# Side chains at the interface of a minibinder and a Knr4/Smi1-like protein

The target is the Knr4/Smi1-like domain-containing protein from *Anaerotruncus* sp. G3(2012).

Target sequence: MDIKSLMACIDILNGNHEIFSDGEVLGRCYRKYPGAGAAEIERISQKNQIVFAEDLKRFWMESNGLTFQSFGGTRFFSVEEVSDCLSALEGLLVKGVYPIAIFDDDTILIDGNRLGSGQYLFFGDISCLELFYPLDCSFGFFLERMIQLAGCKYWEPVPDAYVKPVSFLQD

Starting binder sequence: NKRRIERIERLIERLDRVMKKVIKNLSDEEKEEVMVVYNILKSYLEMILEELKQGRDKGISIVSFKLRMNVLKFLFKTKKKSKRN

The two are predicted to dock like this:
């Protein structure tokens, strides 16, 4: 996965990507942001005692967040927004876990304790930390797919009954 | 839009259930303070719920996310206050 190339493709996609949403055809704009400095990303990592995924750090250096105009509030967070969320959730999240995006009513979490597996993304309701479900992918894979889909969710809203949820609620 | 509604409804139910459980362990002064915040949060949740039921969902995701985090934080803080007593 080449994050730099992927972020460059957004300029071509802006204004040309249409999807149906609730029976409407929406013109699509992806809003990029100036890249964050590597030093600032590292400072926030150390301050919050979390390990950021490598592809996520590359993403922030290319664009400090990404907003999808197809769905109100659907976006990948800036590194500062992640830090703000962690402060707001102090004492509630399992150590090493951090939110990175919202897609409509779903929050995307990275479990920083699982980075070596390549399968560290989860989705769920931020108000119910006990019931998160695996996306079974890396950040780079997820980012590419969401750009291709203009922010449309590809996962089932209610997983099959035999999919076991993961709790990220601190004991 | 049905899933968004269900999630908000469940959160209202959780908020009410936790409040019933913890309020009996609070002093009168603590009850007054907690009830003010509870009423404000519930009012916002009900407003979001009504907007969703009427199909008005632009910008709701950002407001809903922040509100849901604040409700969770309130529930956790109130449970701690109840146990301290």
């Amino acid at each position: 996965m080449d994050i730099k190339s992927l972020m460059a493709c957004i300029d071509i996609l802006n204004g040309n990507h249409e999807i149906f949403s609730d029976g409407e055809v929406l013109g699509r704009c992806y809003r990029k942001y100036p890249g964050a400095g590597a030093a600032e990303i590292e400072r926030i990592s150390q301050k919050n005692q979390i390990v950021f995924a490598e592809d996520l750090k590359r993403f922030w250096m290319e664009s400090n967040g990404l907003t999808f105009q197809s769905f109100g509030g659907t976006r990948f967070f800036s590194v500062e927004e992640v830090s703000d969320c962690l402060s707001a959730l102090e004492g509630l999240l399992v150590k090493g876990v951090y939110p990175i995006a919202i897609f409509d009513d779903d929050t995307i979490l990275i479990d920083g304790n699982r980075l070596g597996s390549g399968q560290y993304l989860f989705f769920g309701d931020i108000s119910c930390l006990e019931l998160f479900y695996p996306l079974d992918c890396s950040f780079g894979f997820f980012l590419e797919r969401m750009i291709q889909l203009a922010g449309c969710k590809y996962w089932e809203p209610v997983p099959d009954a035999y999919v076991k949820p993961v709790s990220f609620l601190q004991d | 839009n049905k899933r968004r509604i269900e999630r908000i409804e469940r959160l209202i139910e959780r908020l009410d259930r936790v409040m019933k459980k913890v309020i009996k362990n609070l002093s009168d002064e603590e009850k007054e303070e907690v009830m003010v915040v509870y009423n404000i949060l519930k009012s916002y949740l009900e407003m979001i719920l009504e907007e969703l039921k009427q199909g008005r969902d632009k910008g709701i995701s950002i407001v809903s996310f922040k509100l849901r985090m604040n409700v969770l934080k309130f529930l956790f803080k109130t449970k701690k206050k109840s146990k301290r007593n």

All structures and binding effects described here are computed predictions rather than measurements.

## The far end of helix 3

The likely effect of L72V, in helix 3 of the starting binder, is stronger binding. Leucine lies against target L92, S127 and L129, whereas the shorter valine reaches only S127. Elsewhere, binder K58 gains contact with target F71, and binder M69 with target A88. The local contacts alone do not explain the gain, but valine may let the helix settle differently. This variant becomes the incumbent, the design on which substitutions are made and judged until another outranks it.

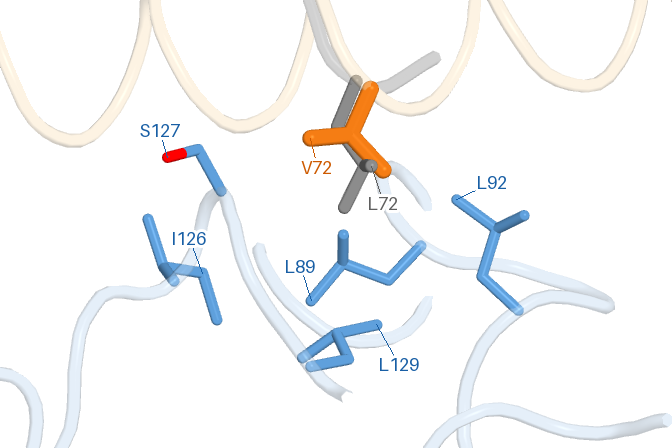
L72V is shown with the old side chain in gray, the new one in orange, and target L89, L92, I126, S127 and L129 in blue. Only one of the repeated predictions is pictured each time, with dashes for its possible hydrogen bonds; the text counts only contacts that most of the models share.

Compared with the incumbent, K73Q produces tighter predicted binding. The lysine only grazes target S87, A88 and L92. Glutamine rests against L92 and hydrogen-bonds to the target backbone at A88 and E90, where a helix gives way to a loop. Backbone groups at helix ends often lack partners, which may be why a neutral amide suits this spot. K73Q is carried forward.

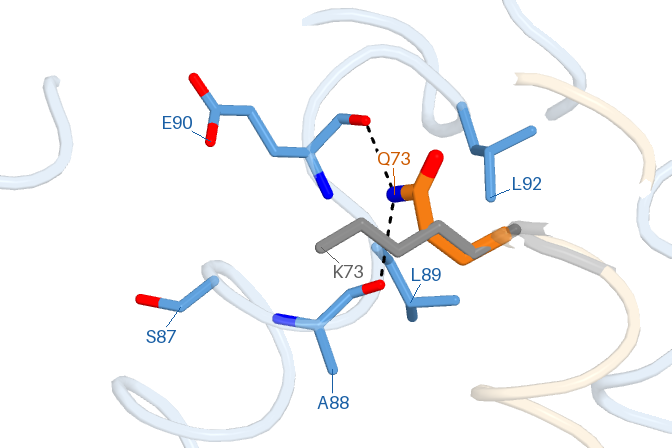
K73Q is shown beside target S87, A88, L89, E90 and L92.

## The N-terminal region and the face of helix 3

M19V leaves the design an equally good binder in the prediction. Neither side chain at this helix 1 position makes lasting contact with the target, so the interface has little to gain or lose. The incumbent keeps M19.

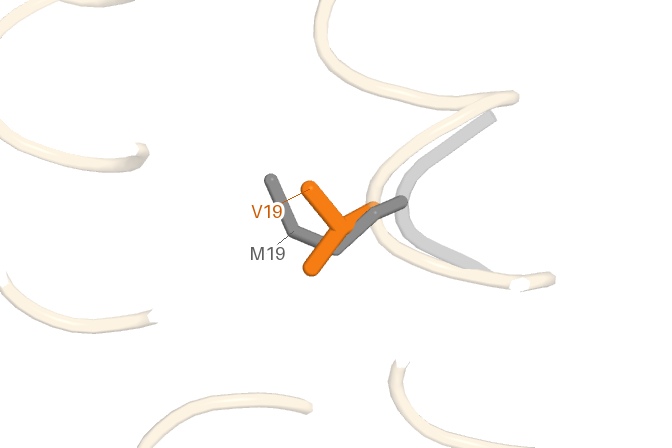
M19V is shown with no target residue near enough to draw.

If the binder is given S61L, it will likely bind the target far worse. This helix 3 serine sits against target D104 and hydrogen-bonds to its backbone. Leucine still touches D104 but loses the bond, and the neighboring binder residue I62 loses contact with target R75 and I102. A plausible reading is that the bulky side chain does not fit and displaces this part of the helix. S61 stays.

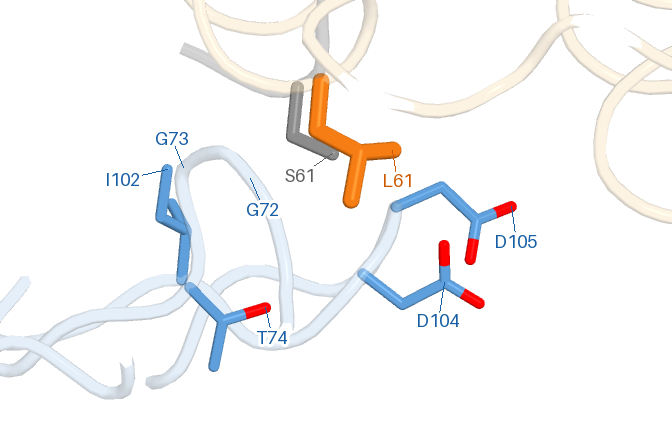
S61L is shown among target G72, G73, T74, I102, D104 and D105.

Benchmarked against the incumbent, the M69Q variant ranks lower for predicted binding. Methionine extends from helix 3 into a nonpolar patch formed by target C85, A88, L89 and I126. Glutamine keeps all but C85, and binder F76 also loses contact with target G91. The side chains are similar in length, so the cost probably comes from placing a polar amide on a hydrophobic surface. The substitution is dropped.

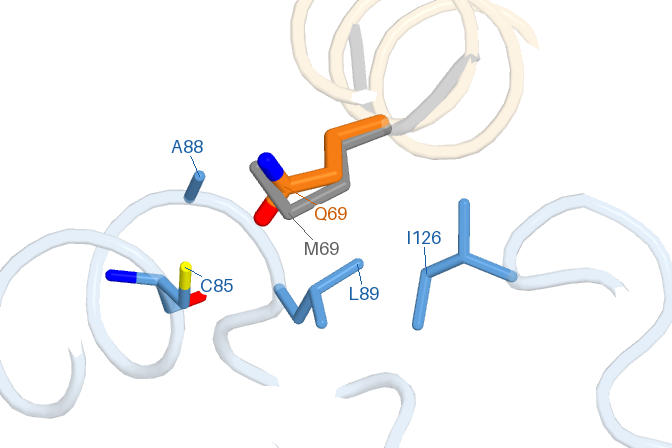
M69Q is shown with target C85, A88, L89 and I126.

The expected effect of N1S is that binding gets neither stronger nor weaker. The binder's first residue lies in a loop and has no persistent partner on the target as either asparagine or serine. The incumbent is unchanged.

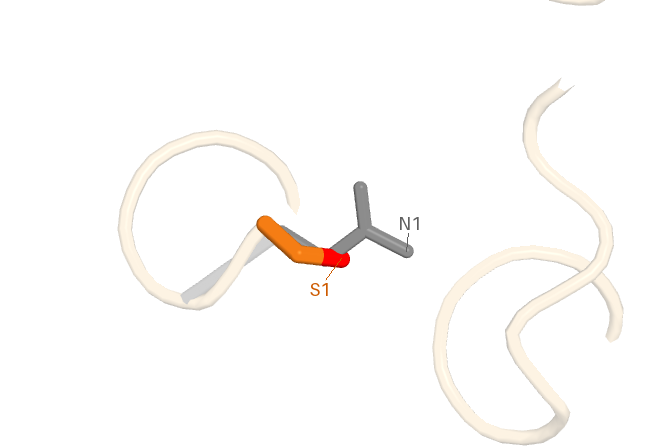
N1S is shown without target residues, none being close enough to draw.

Q73E produces much looser modelled binding than the incumbent shows. Glutamate has nearly the shape of glutamine, yet it loses the hydrogen bonds to the backbone of target A88 and E90 and only brushes A88 and L92. The likely cause is that a carboxylate cannot donate a hydrogen bond to a backbone carbonyl, and its charge may also be unwelcome on an acidic target. Farther away, binder R3 loses its salt bridges to target D105 and D106. Q73 is retained.

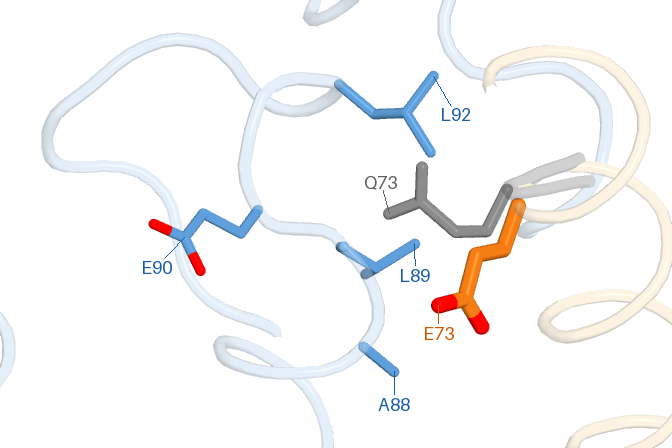
Q73E is shown next to target A88, L89, E90 and L92.

M69A is predicted to leave the design a far weaker binder. Alanine falls short of target C85 and A88 and scarcely reaches L89 and I126, while binder F76 again parts from target G91. Together with M69Q, this suggests that the position needs both reach and hydrophobicity: glutamine supplies much of the reach, whereas alanine leaves the patch largely uncovered. M69 stays.

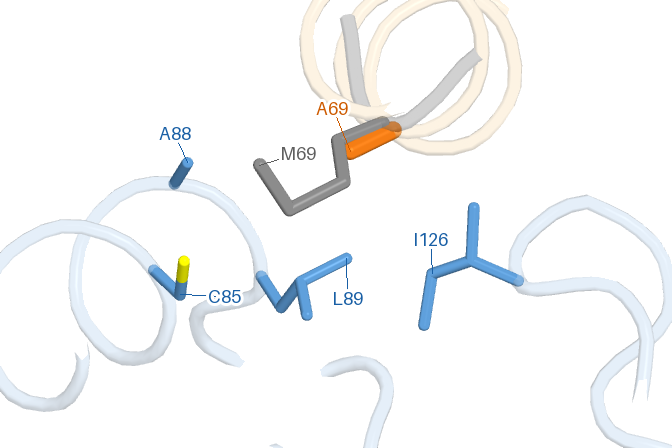
M69A is shown facing target C85, A88, L89 and I126.

## The hydrophobic center and its rim

Given K2L and I62D together, the binder will likely bind the target better. Position 2, in helix 1, makes no sustained target contact before or after. In helix 3, I62 lies against target R75 and I102, and aspartate exchanges that packing for a salt bridge with R75, despite the like charge of target E81 nearby. The new charge pair is a plausible source of the gain, but neither substitution is tested alone, so the credit cannot be assigned. Both enter the incumbent.

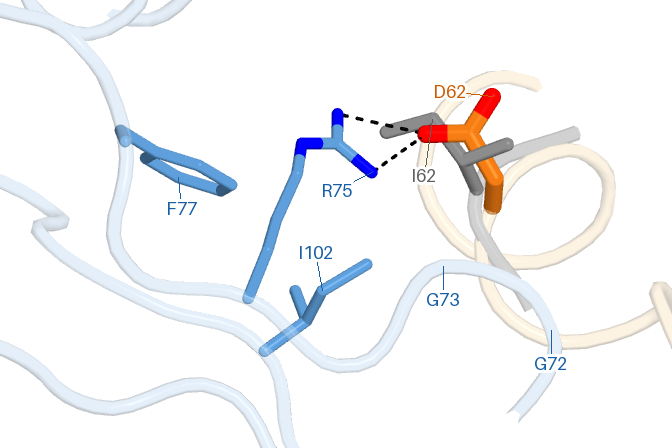
I62D is shown with target G72, G73, R75, F77 and I102.

Against this new incumbent, the V72I variant ranks about equally for predicted binding. Valine touches only target S127, while isoleucine also reaches L89, L92 and L129, so broader contact need not mean a better design. Both residues branch at the beta carbon, unlike the original leucine, and that shape may matter more here than size. V72 is kept.

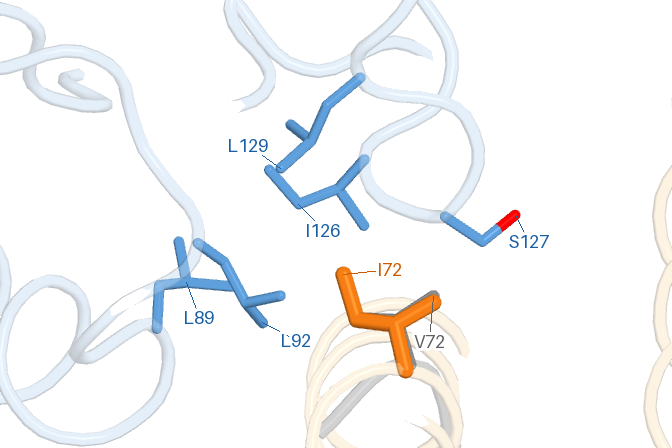
V72I is shown beside target L89, L92, I126, S127 and L129.

The likely effect of F65W is weaker binding. Phenylalanine projects from helix 3 into a largely hydrophobic pocket of target F77, C85, I102, T107 and I126. Tryptophan keeps most of this packing and hydrogen-bonds to T107, but binder M69 loses contact with target C85. The larger ring may crowd its neighbor, at a cost the hydrogen bond does not repay. F65 stays.

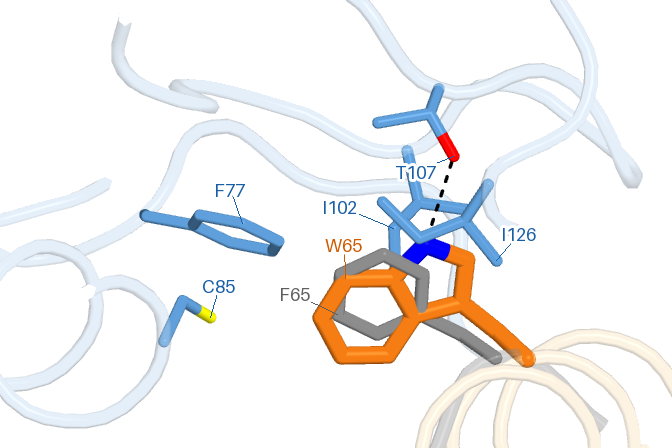
F65W is shown among target F77, C85, I102, T107 and I126.

## The acidic patch and neighboring surfaces

R3Q, in helix 1, produces predicted binding about equivalent to the incumbent's. Arginine forms salt bridges with target D105 and D106 and touches P157, but also lies near the positive charge of target K153. Glutamine instead hydrogen-bonds to the backbone of P157. Binder R4 and R68 gain salt bridges to target D105 as binder R7 loses its own, which suggests that the surrounding arginines can compensate. The incumbent keeps R3.

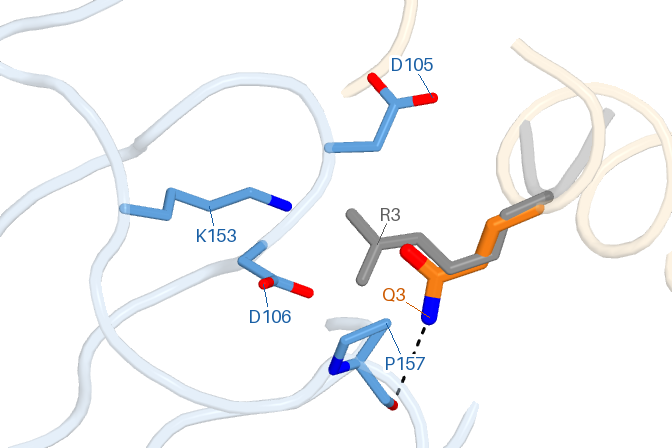
R3Q is shown with target D105, D106, K153 and P157.

S61A and F76R together are expected to leave the design an equally good binder. Alanine loses the hydrogen bond to target D104 but fits against target G73 and D104. Farther along helix 3, arginine preserves the contacts of phenylalanine with target G91 and L92 and adds a hydrogen bond to the G91 backbone. This variant alone cannot distinguish two neutral changes from two that cancel. Neither is carried forward.

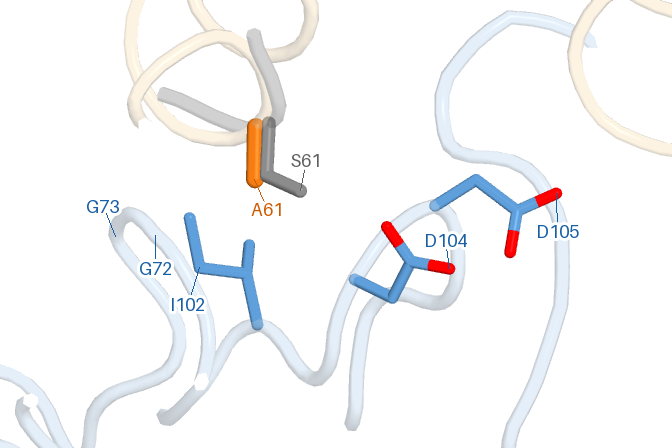
S61A, from the paired variant, is shown with target G72, G73, I102, D104 and D105.

If the binder receives R68Q and F76H, it will likely bind the target worse. R68, in helix 3, forms a salt bridge with target D125 and a hydrogen bond to the backbone of target D105. Glutamine loses both, though it still lies against target I126 and S127. Histidine at position 76 keeps contact with target L92 but not G91. Either substitution could contribute to the decline, and both are dropped.

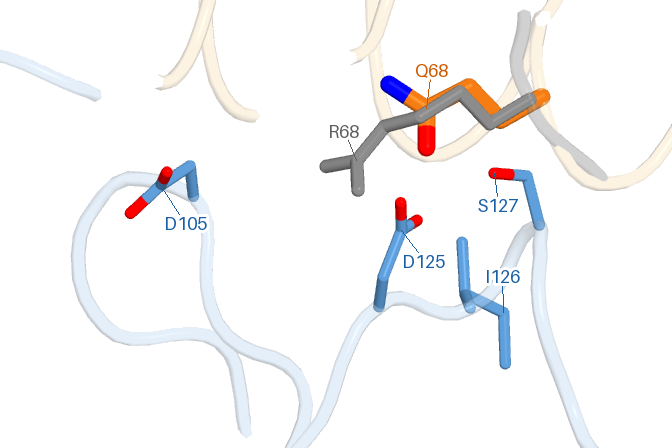
R68Q, from the paired variant, is shown with target D105, D125, I126 and S127.

Set against the incumbent, S61A alone ranks about equally for computed binding. Alanine again nestles against target G73 and D104 without the backbone hydrogen bond. That bond therefore seems dispensable, which points to bulk as the trouble with S61L. The result also implies that F76R is roughly neutral in the earlier pair. The incumbent retains serine.

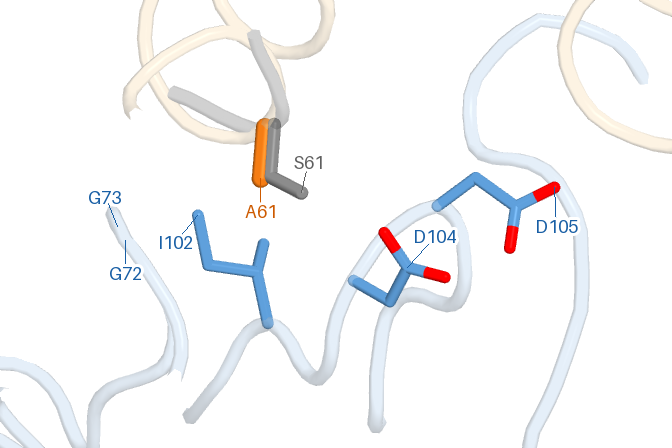
S61A is shown near target G72, G73, I102, D104 and D105.

The predicted effect of F65M is that binding weakens. Methionine touches target F77, I102, T107 and I126 but misses C85. A flexible chain probably fills this pocket less completely than a flat, rigid ring. Since tryptophan also fares worse, phenylalanine appears the closest match in size and shape, and it stays.

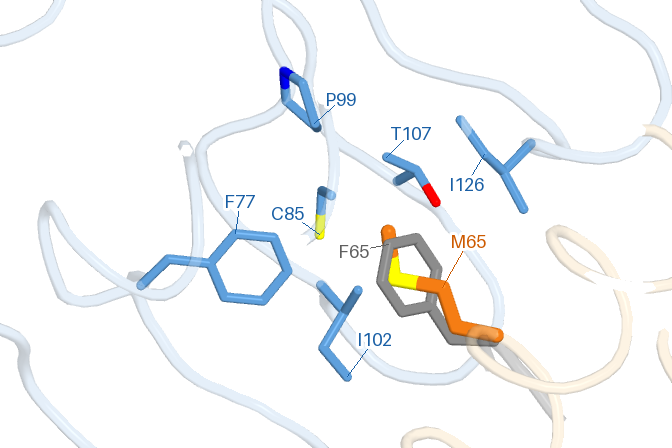
F65M is shown among target F77, C85, P99, I102, T107 and I126.

On its own, R68Q produces looser predicted binding than the incumbent shows. Contact with target I126 and S127 survives, but the salt bridge to D125 and the hydrogen bond to the D105 backbone disappear, and binder M69 loses touch with target I126. This substitution thus suffices for a decline without F76H, probably because glutamine lacks the charge and reach of arginine. R68 is retained.

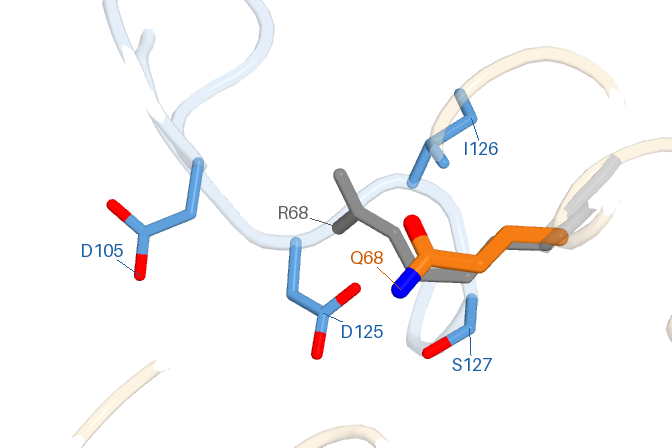
R68Q is shown beside target D105, D125, I126 and S127.

R3Q combined with R68F leaves the design a far weaker binder in the model. Q3 gives up the salt bridges to target D105 and D106, while touching target P157 and hydrogen-bonding to its backbone. F68 lies against target I126 and S127 but cannot make the polar links to D125 and D105, and binder Q73 loses its hydrogen bonds to target A88 and E90. Because R3Q alone is about neutral, R68F is the likelier cause, although the two may compound each other. Neither is adopted.

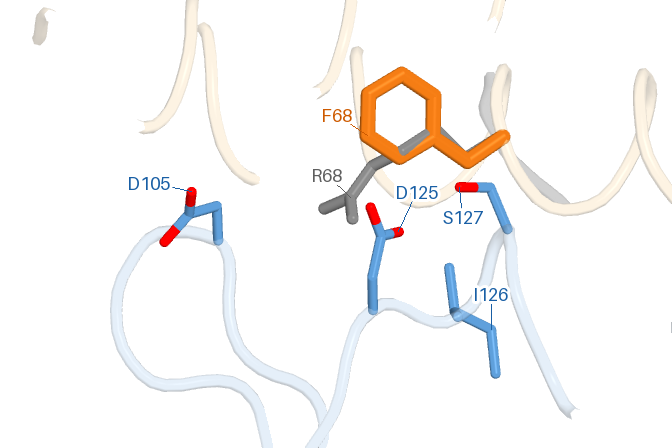
R68F is shown with target D105, D125, I126 and S127.

## The whole interface

The best design overall carries K2L, I62D, L72V and K73Q. It is predicted to bind far better than the starting design, and its interface is modelled with confidence.

Final binder sequence: NLRRIERIERLIERLDRVMKKVIKNLSDEEKEEVMVVYNILKSYLEMILEELKQGRDKGISDVSFKLRMNVVQFLFKTKKKSKRN

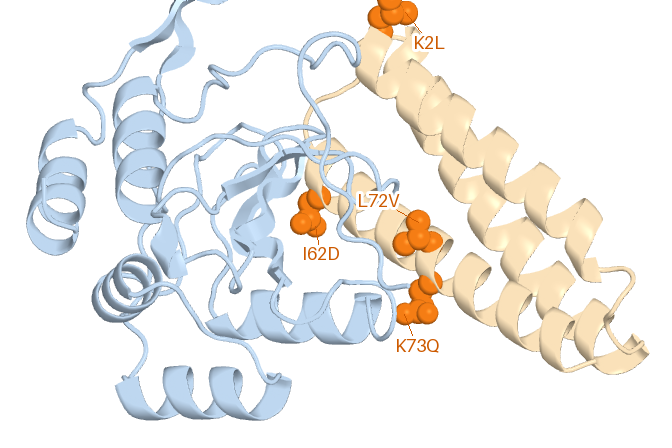
The final complex is shown with the target in pale blue, the binder in pale orange, and the side chains that differ from the start as orange spheres.

The predictions favor a binder whose helix 3 presents a closely fitted hydrophobic center with polar partners around it. At the center, binder position 65 prefers phenylalanine to tryptophan or methionine, and position 69 prefers the long, nonpolar methionine. Beside them, arginine at 68 pairs with target D125, and glutamine at 73 bonds to the backbone of target A88 and E90. Aspartate at 62 complements target R75, although its benefit is seen only together with K2L.

Binder position 61 does best with a small residue, serine or alanine, and position 72 with valine or isoleucine. Position 76 appears to accept arginine as well as phenylalanine. In helix 1, R3 and R7 meet the acidic patch around target D105 and D106; R3 can give way to glutamine, while R7 is untested. The changes the predictions most disfavor are bulk at 61, truncation at 69, a negative charge at 73 and, probably, an aromatic ring in place of the arginine at 68.